User: The target is glutathione-specific gamma-glutamylcyclotransferase from a Rhodospirillaceae bacterium.

Target sequence: MSGNDVWVFGYASLMWRPGFDHLDIVPARLFGYHRALCVYSFLYRGTPDNPGLVAGLLPGGSCQGKAIRVAGNNWDAVRSYLHEREMIYNVYIPKWMKARVKGRMTPVYGFIANPNHEQYAGYLSEDETARLIATGNGQQGSGLEYVENTVNHLLELGIDDRGLRRIHQLATTTKLP

Starting minibinder: MSEEEIEKELEKLYNELRKEYKKKGSTNQEFYAEFAKEVEKRGFPDKDLVKFMVKQWKKIKKQ

Predicted complex (target, then binder):
């Protein structure tokens, strides 16, 4: 591995849709942060009247995801792409973190939820999370669809996020008249 | 265009379309879908649209 290559950590769509050239994608466990539906969505998975939620990283625990290896001579371009891809850029903060990659604790570049941003939902209860997922609908579809697709992609990658499966289950069962 | 100018243009467009869609009796979902299409046609960045949507949410919360 080149000494100037960079590892990017993906916990959601980056894992199945990186959108940039890369040398490798491998399993990784990020330490100190966990995946959660912790960011309000007012455009893609909800509206201002009926907000949705999307994934982010919150402090605490660990996160099973993927590390994506970027050639060092391509890192500036990939970093610029990642910043532009985050059209809600101020919603997430870029951060160097530590993940176990191929059995070794490795520096990884990733994005965590910004607790100072107005879209930060933080640590919602299971019931409130499920309610927002059940009712949110935006330009990219419903919150239910978003969570279902996320859970299914994670399972295809060998990741069983029981918390997300629980939210999906609760959101689908709250709609009985 | 500055962020302030973009916000003013988004607010003008929002208010014009909101009046039209209220007269039709359209749902909020239908309104927001059309608003987003009009923003895209005019070439405003999605990041500025998201900022604008946060502002609308805050107004709704105050009501």
């Amino acid at each position: 591995m080149s000494g100037n290559d960079v590892w990017v950590f993906g916990y959601a769509s980056l894992m199945w849709r990186p959108g940039f050239d890369h040398l490798d994608i491998v399993p990784a466990r990020l330490f100190g942060y966990h995946r959660a539906l912790c960011v309000y969505s007012f455009l893609y998975r909800g509206t201002p009247d009926n907000p949705g939620l999307v994934a982010g990283l919150l402090p605490g625990g660990s996160c099973q995801g993927k590390a994506i290896r970027v050639a060092g001579n391509n890192w500036d371009a990939v970093r610029s792409y990642l910043h532009e891809r985050e059209m809600i850029y101020n919603v997430y903060i870029p951060k160097w973190m530590k993940a176990r990659v191929k059995g070794r604790m490795t520096p990884v570049y990733g994005f965590i939820a910004n607790p100072n941003h107005e879209q930060y939902a933080g640590y919602l209860s299971e019931d409130e999370t499920a309610r927002l997922i059940a009712t949110g609908n935006g330009q990219q579809g419903s919150g239910l669809e978003y969570v279902e697709n996320t859970v299914n992609h994670l399972l295809e990658l060998g990741i069983d996020d029981r918390g997300l499966r629980r939210i999906h289950q609760l959101a689908t069962t709250t709609k009985l008249p | 265009m500055s962020e302030e100018e973009i916000e003013k243009e988004l607010e003008k467009l929002y208010n014009e379309l909101r009046k039209e869609y209220k007269k039709k009796g359209s749902t909020n979902q239908e309104f927001y879908a059309e608003f987003a299409k009009e923003v895209e046609k005019r070439g405003f960045p999605d990041k500025d649209l998201v900022k604008f949507m946060v502002k609308q949410w805050k107004k709704i919360k105050k009501q």

All structures and binding outcomes here are computed predictions, not measurements.

What do A33L in the binder's helix 2 and L49F in its helix 3 do?

Advisor: Predicted affinity holds about level, and the parent sequence stays. Binder A33 grazes target Q139, whereas leucine rests on G138. Phenylalanine lies against target L43, as the leucine it replaces does. Elsewhere, binder Q29 trades packing against target N137 for hydrogen bonds with D49 and T135, while binder R18 and Y32 lose their polar links to target D49. Gains and losses may cancel.

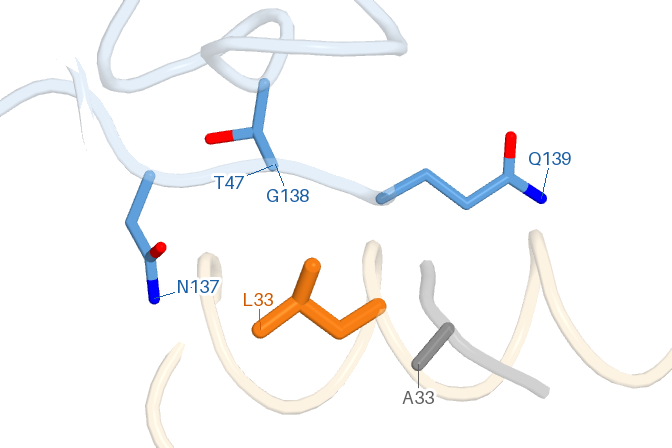
A33L beside target T47, N137, G138 and Q139, with the old side chain gray, the new one orange and target residues blue. Each close-up shows one of several predicted models, with close polar atoms joined by dashes; the text counts only contacts that most of the models share.

User: What about Y32D in helix 2 with V50S in helix 3?

Advisor: Predicted affinity falls sharply, and the binder cannot be placed reliably. In the parent sequence, Y32 covers target T47, P48 and D49 and hydrogen-bonds to D49, while binder V50 meets target L43. Both mutations remove nonpolar surface, and aspartate would put a negative charge near target D49. Either could hurt.

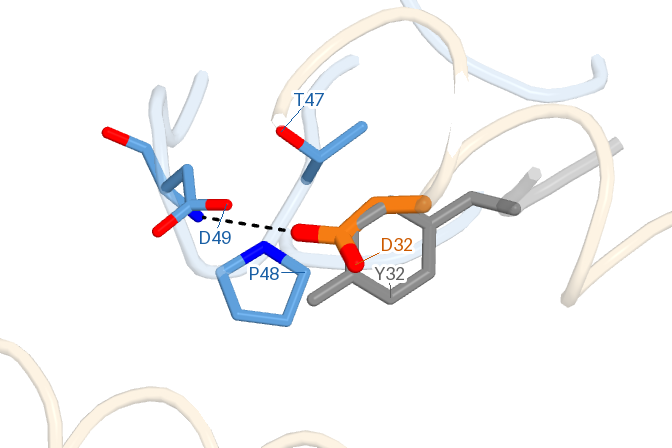
Y32D with target T47, P48 and D49.

User: And N28D in helix 2, with K47I and I60V in helix 3?

Advisor: This design brings a large fall in predicted affinity. Binder N28 hydrogen-bonds to target D49, whereas aspartate sets like charges together, a plausible penalty. The shorter binder V60 keeps target D49 but loses P48. Binder I47 and D46 gain contact with target Y89, yet the hydrogen bonds from binder Y32 to target D49 and binder D46 to target Y44 disappear.

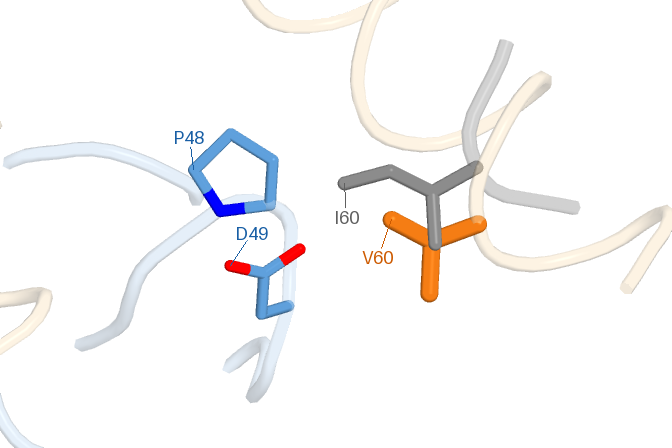
I60V next to target P48 and D49.

User: How do K47M and K58S, both in helix 3, fare?

Advisor: Predicted affinity falls. Methionine reaches target I88 and Y89, where binder K47 has no lasting contact. Serine hydrogen-bonds to target E118 but gives up the salt bridge and packing that binder K58 provides there. That loss may outweigh the new hydrophobic contact.

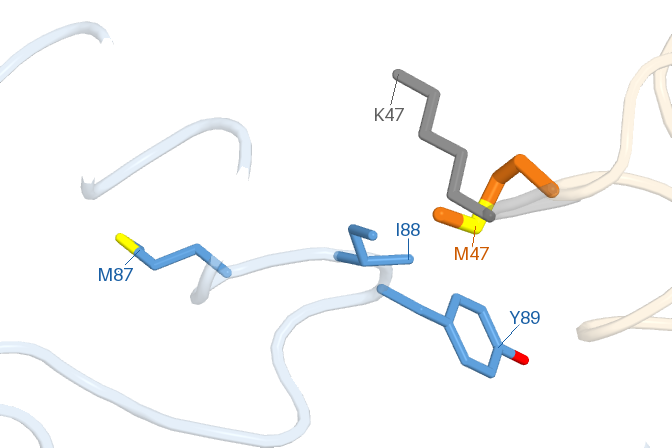
K47M near target M87, I88 and Y89.

User: What happens with A33D and L49K?

Advisor: Predicted affinity rises, and this design becomes the parent sequence. The mutated residues' contacts do not explain it: aspartate loses alanine's faint touch on target Q139, and lysine only brushes target L43 and Q139, where leucine sits against L43. The benefit may be indirect, since binder Q29 gains a hydrogen bond to the backbone of target N137 and binder M53 now meets target L43.

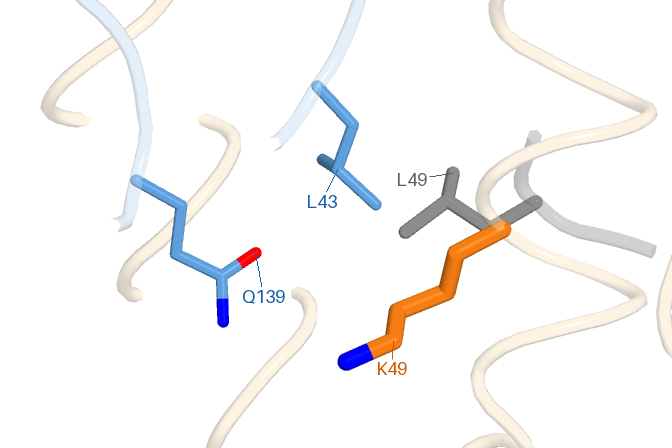
L49K with target L43 and Q139.

User: What do Y32W, K47M and K58F do together?

Advisor: Predicted affinity falls steeply, leaving no dependable binding arrangement. Tryptophan is bulkier than tyrosine and lacks its hydroxyl for bonding to target D49, and phenylalanine cannot form lysine's salt bridge with target E118. Binder K47 already lies against target I88 and Y89 in this parent sequence, so methionine may add little.

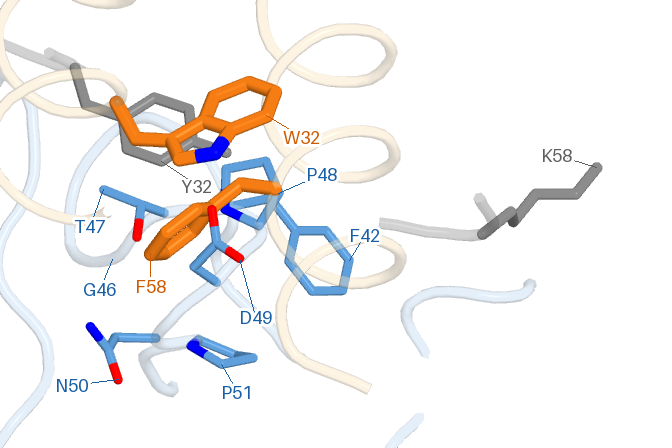
Y32W and K58F laid onto the earlier design's pose, with target F42, G46, T47, P48, D49, N50 and P51.

User: How about K49P and K58R?

Advisor: There is a large fall in predicted affinity, and the binder's position is uncertain. Binder K49 only skims target L43 and Q139, but it sits in helix 3, which proline could distort because it lacks a backbone amide hydrogen. Arginine keeps the charge that pairs with target E118, so proline is the likelier cause, though neither is tested alone.

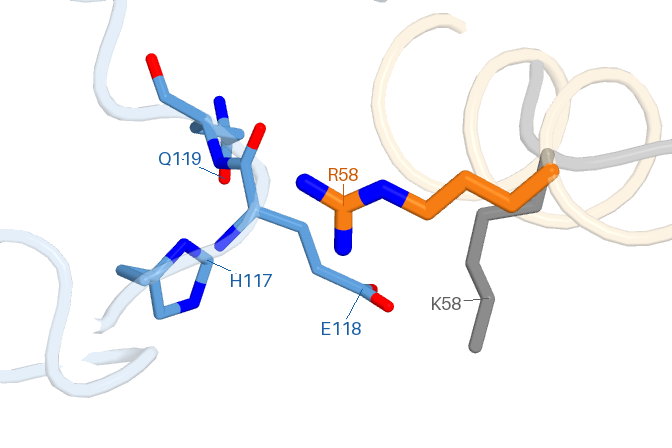
K58R overlaid on the earlier design's pose, beside target H117, E118 and Q119.

User: What about Q29K in helix 2 and M53L in helix 3?

Advisor: With this pair, predicted affinity falls. Lysine lies along target N137 and G138 but lacks glutamine's hydrogen bond to the N137 backbone. Leucine keeps methionine's contacts with target F42, L43 and P48, and binder K49 settles against target L43. The missing hydrogen bond is a possible explanation.

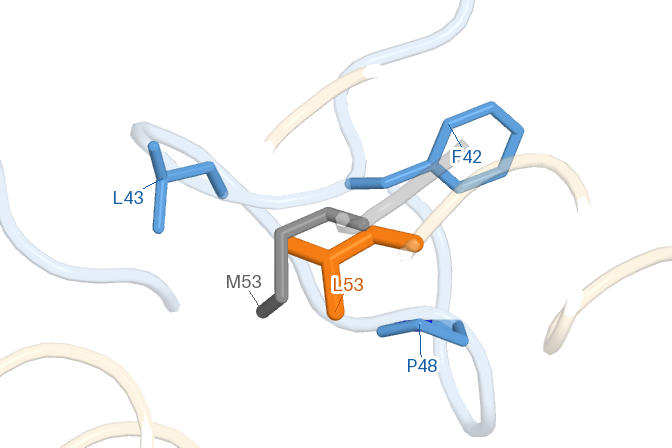
M53L among target F42, L43 and P48.

User: And R18L in helix 1 with Y32L?

Advisor: Predicted affinity falls a long way, and no trustworthy complex emerges. Both original residues engage target D49, binder R18 through a salt bridge and Y32 through a hydrogen bond. Leucine can supply neither, which probably leaves that carboxylate short of partners.

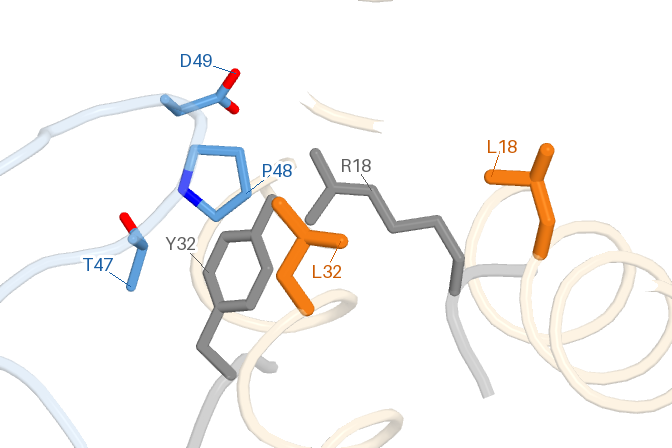
Y32L and R18L with target T47, P48 and D49.

User: What comes of N28F, together with V54I and K58F in helix 3?

Advisor: The result is a steep fall in predicted affinity, with no reliable placement to inspect. In the parent sequence, N28 touches target D49, V54 meets target F42, E118 and Q119, and K58 pairs with target E118. The phenylalanines would put bulky nonpolar rings beside acidic groups, which seems more disruptive than the small extension to isoleucine.

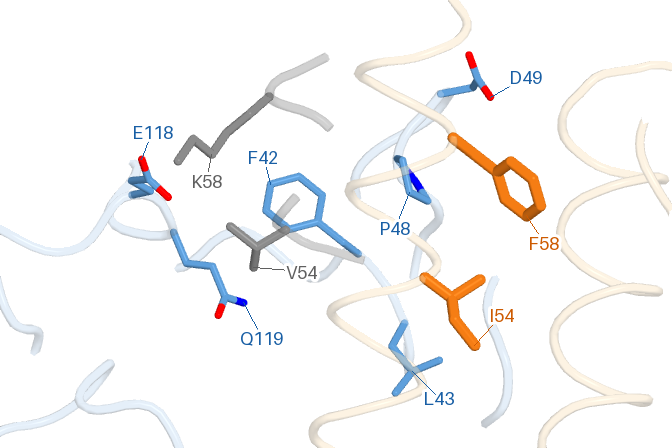
V54I and K58F placed on the earlier design's pose, with target F42, L43, P48, D49, E118 and Q119.

User: What about T27S, in a binder loop, with K47I and V54I?

Advisor: Predicted affinity rises, and all three mutations pass into the parent sequence. The contact partners are unchanged: binder position 27 has no regular partner, I47 rests on target I88 and Y89, and binder I54 on target F42, E118 and Q119. Isoleucine may suit the hydrophobic I88 and Y89 better than lysine, and fill more space near F42 than valine, but no single mutation can take the credit. Both isoleucines appear in earlier losing designs, so a combination's loss does not rule out its members.

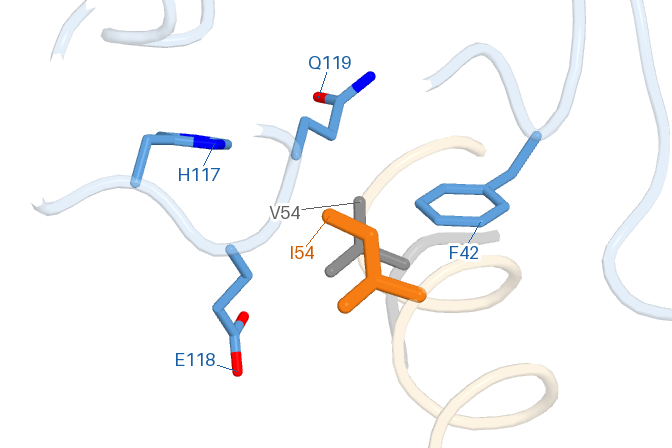
V54I beside target F42, H117, E118 and Q119.

User: How does V39A in helix 2 do with M53L?

Advisor: This design raises predicted affinity and becomes the parent sequence. Neither residue at binder position 39 consistently touches the target, and leucine meets target F42, L43 and P48 just as methionine does. Elsewhere, binder D33 gains a hydrogen bond to target Q139, and binder D46 settles against target L43 and Y44, suggesting a subtle reseating of the helices. The rise also hints that Q29K is behind the earlier fall with M53L, although the backgrounds differ.

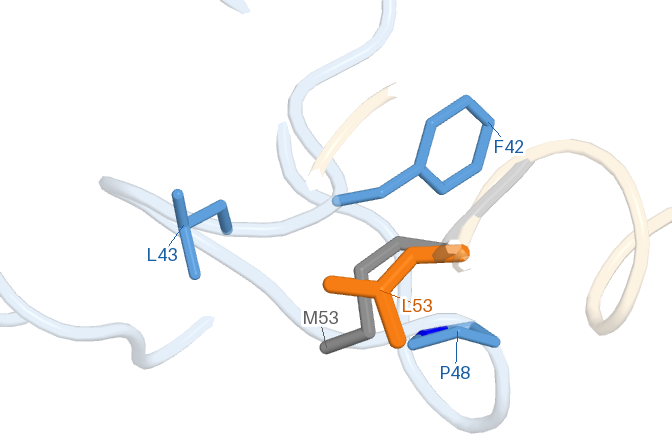
M53L against target F42, L43 and P48.

User: What do D33T and F35L in helix 2 do?

Advisor: Predicted affinity falls sharply. Threonine loses aspartate's hydrogen bond to target Q139. Binder position 35 has no stable target contact with either side chain, yet binder R18 and Y32 lose their polar links to target D49, and binder Q29 its packing against target N137. F35 may support the binder's fold, though its effect cannot be separated from that of D33T.

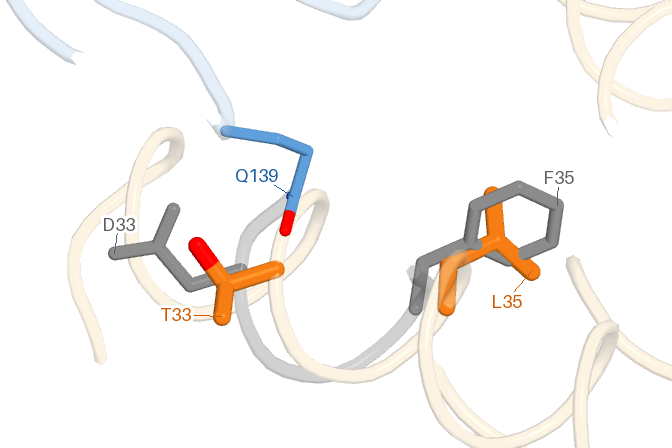
D33T and F35L with target Q139.

User: And Q29K with V50S?

Advisor: A large fall in predicted affinity follows. Lysine leaves target N137, giving up the backbone hydrogen bond, and lies against Q139. Binder V50 spans target L43 and Y89; serine keeps Y89 and hydrogen-bonds to Q119 but loses L43. Binder A36 and K49 also come away from target Q139 and L43, respectively. The new polar bond apparently cannot repay these losses.

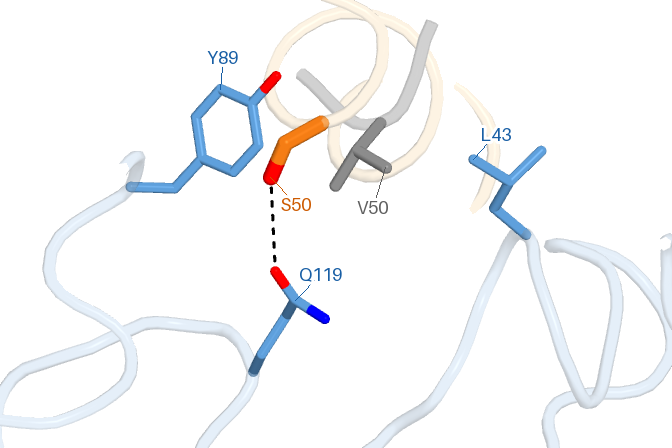
V50S near target L43, Y89 and Q119.

User: What if V50S comes with Q56R in helix 3?

Advisor: Predicted affinity falls. Arginine rests on target P48 as glutamine does, while serine only grazes target L43 and Y89. Every design containing V50S loses ground, which suggests that this patch prefers a nonpolar side chain, although the mutation never appears alone.

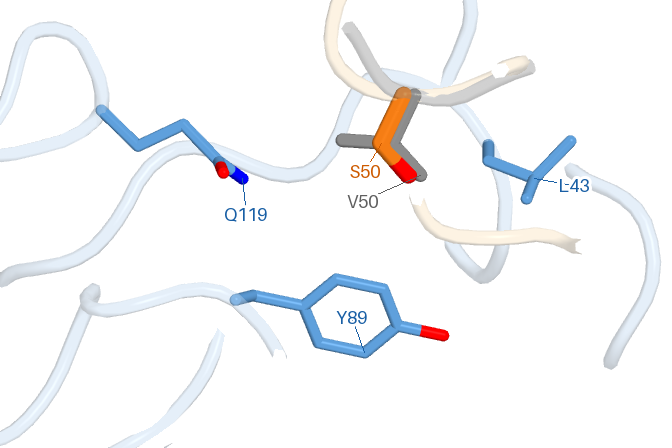
V50S with target L43, Y89 and Q119.

User: What about D46P, K49L and Q56R, all in helix 3?

Advisor: Here predicted affinity falls. Proline gives up aspartate's packing against target L43 and Y44 and its hydrogen bond to Y44, a likely cost. Leucine still meets target L43, and arginine target P48. Binder N28 gains a hydrogen bond to target D49, but binder Q29 loses its bond to target N137, and binder D33 and A36 lose their hold on target Q139.

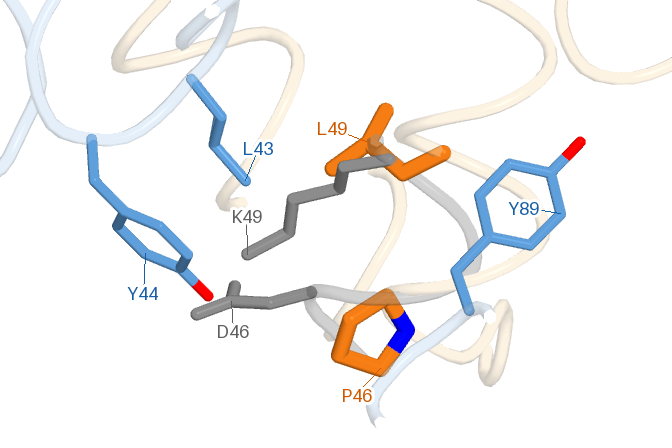
D46P and K49L beside target L43, Y44 and Y89.

User: How does Y32H fare with W57I in helix 3?

Advisor: Predicted affinity falls steeply, and the binding arrangement is unresolved. In the parent sequence, W57 spreads across target Y40, F42 and P48, a surface isoleucine is probably too small to cover. Histidine is shorter than tyrosine and may not reach target D49. Both mutations could loosen the grip around target P48.

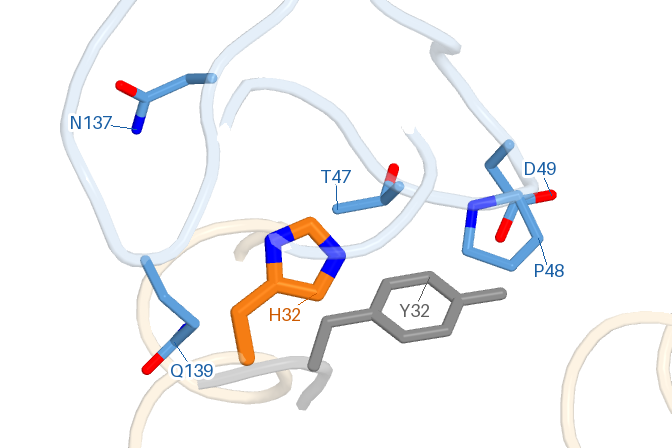
Y32H superimposed on the earlier design's pose, with target T47, P48, D49, N137 and Q139.

User: Which design is best overall?

Advisor: The one carrying T27S, A33D, V39A, K47I, L49K, M53L and V54I. Its predicted affinity is far above the starting design's, and its interface is modelled with confidence.

Final sequence: MSEEEIEKELEKLYNELRKEYKKKGSSNQEFYDEFAKEAEKRGFPDIDKVKFLIKQWKKIKKQ

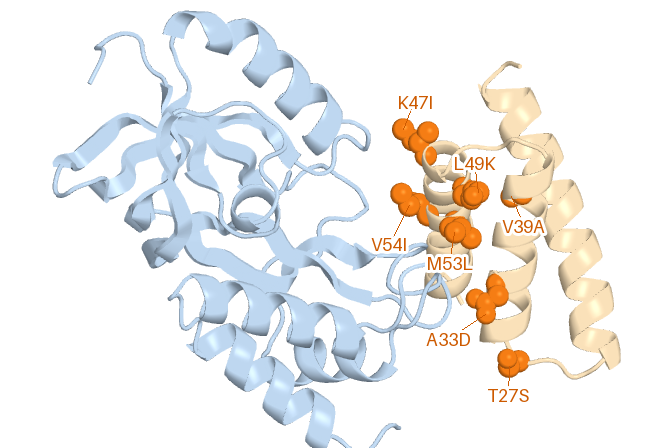
The whole final complex, with the target pale blue, the binder pale orange and side chains that differ from the start as orange spheres.

User: What does this target want from a binder?

Advisor: The predictions favor a hydrophobic face on helix 3: I47 against target I88 and Y89, V50 against target L43 and Y89, L53 and I54 around target F42, and the broad ring of W57 over target Y40, F42 and P48. From helix 2, aromatic Y32 covers the target loop from T47 to D49.

Around that face, they favor matched polar partners: binder R18 and Y32 for target D49, with a neutral N28 nearby, and a positive K58 for target E118. Binder Q29, D33 and D46 supply hydrogen bonds to the target's N137 backbone, Q139 and Y44, respectively.

Because the mutations come in groups, these individual preferences are inferences. The predictions disfavor designs that put acidic side chains beside target D49, remove the salt bridges, replace binder Q29, Y32 or W57, make V50 small and polar, or introduce proline into helix 3. They also suggest care with binder residues such as F35, which may support the interface without being part of it.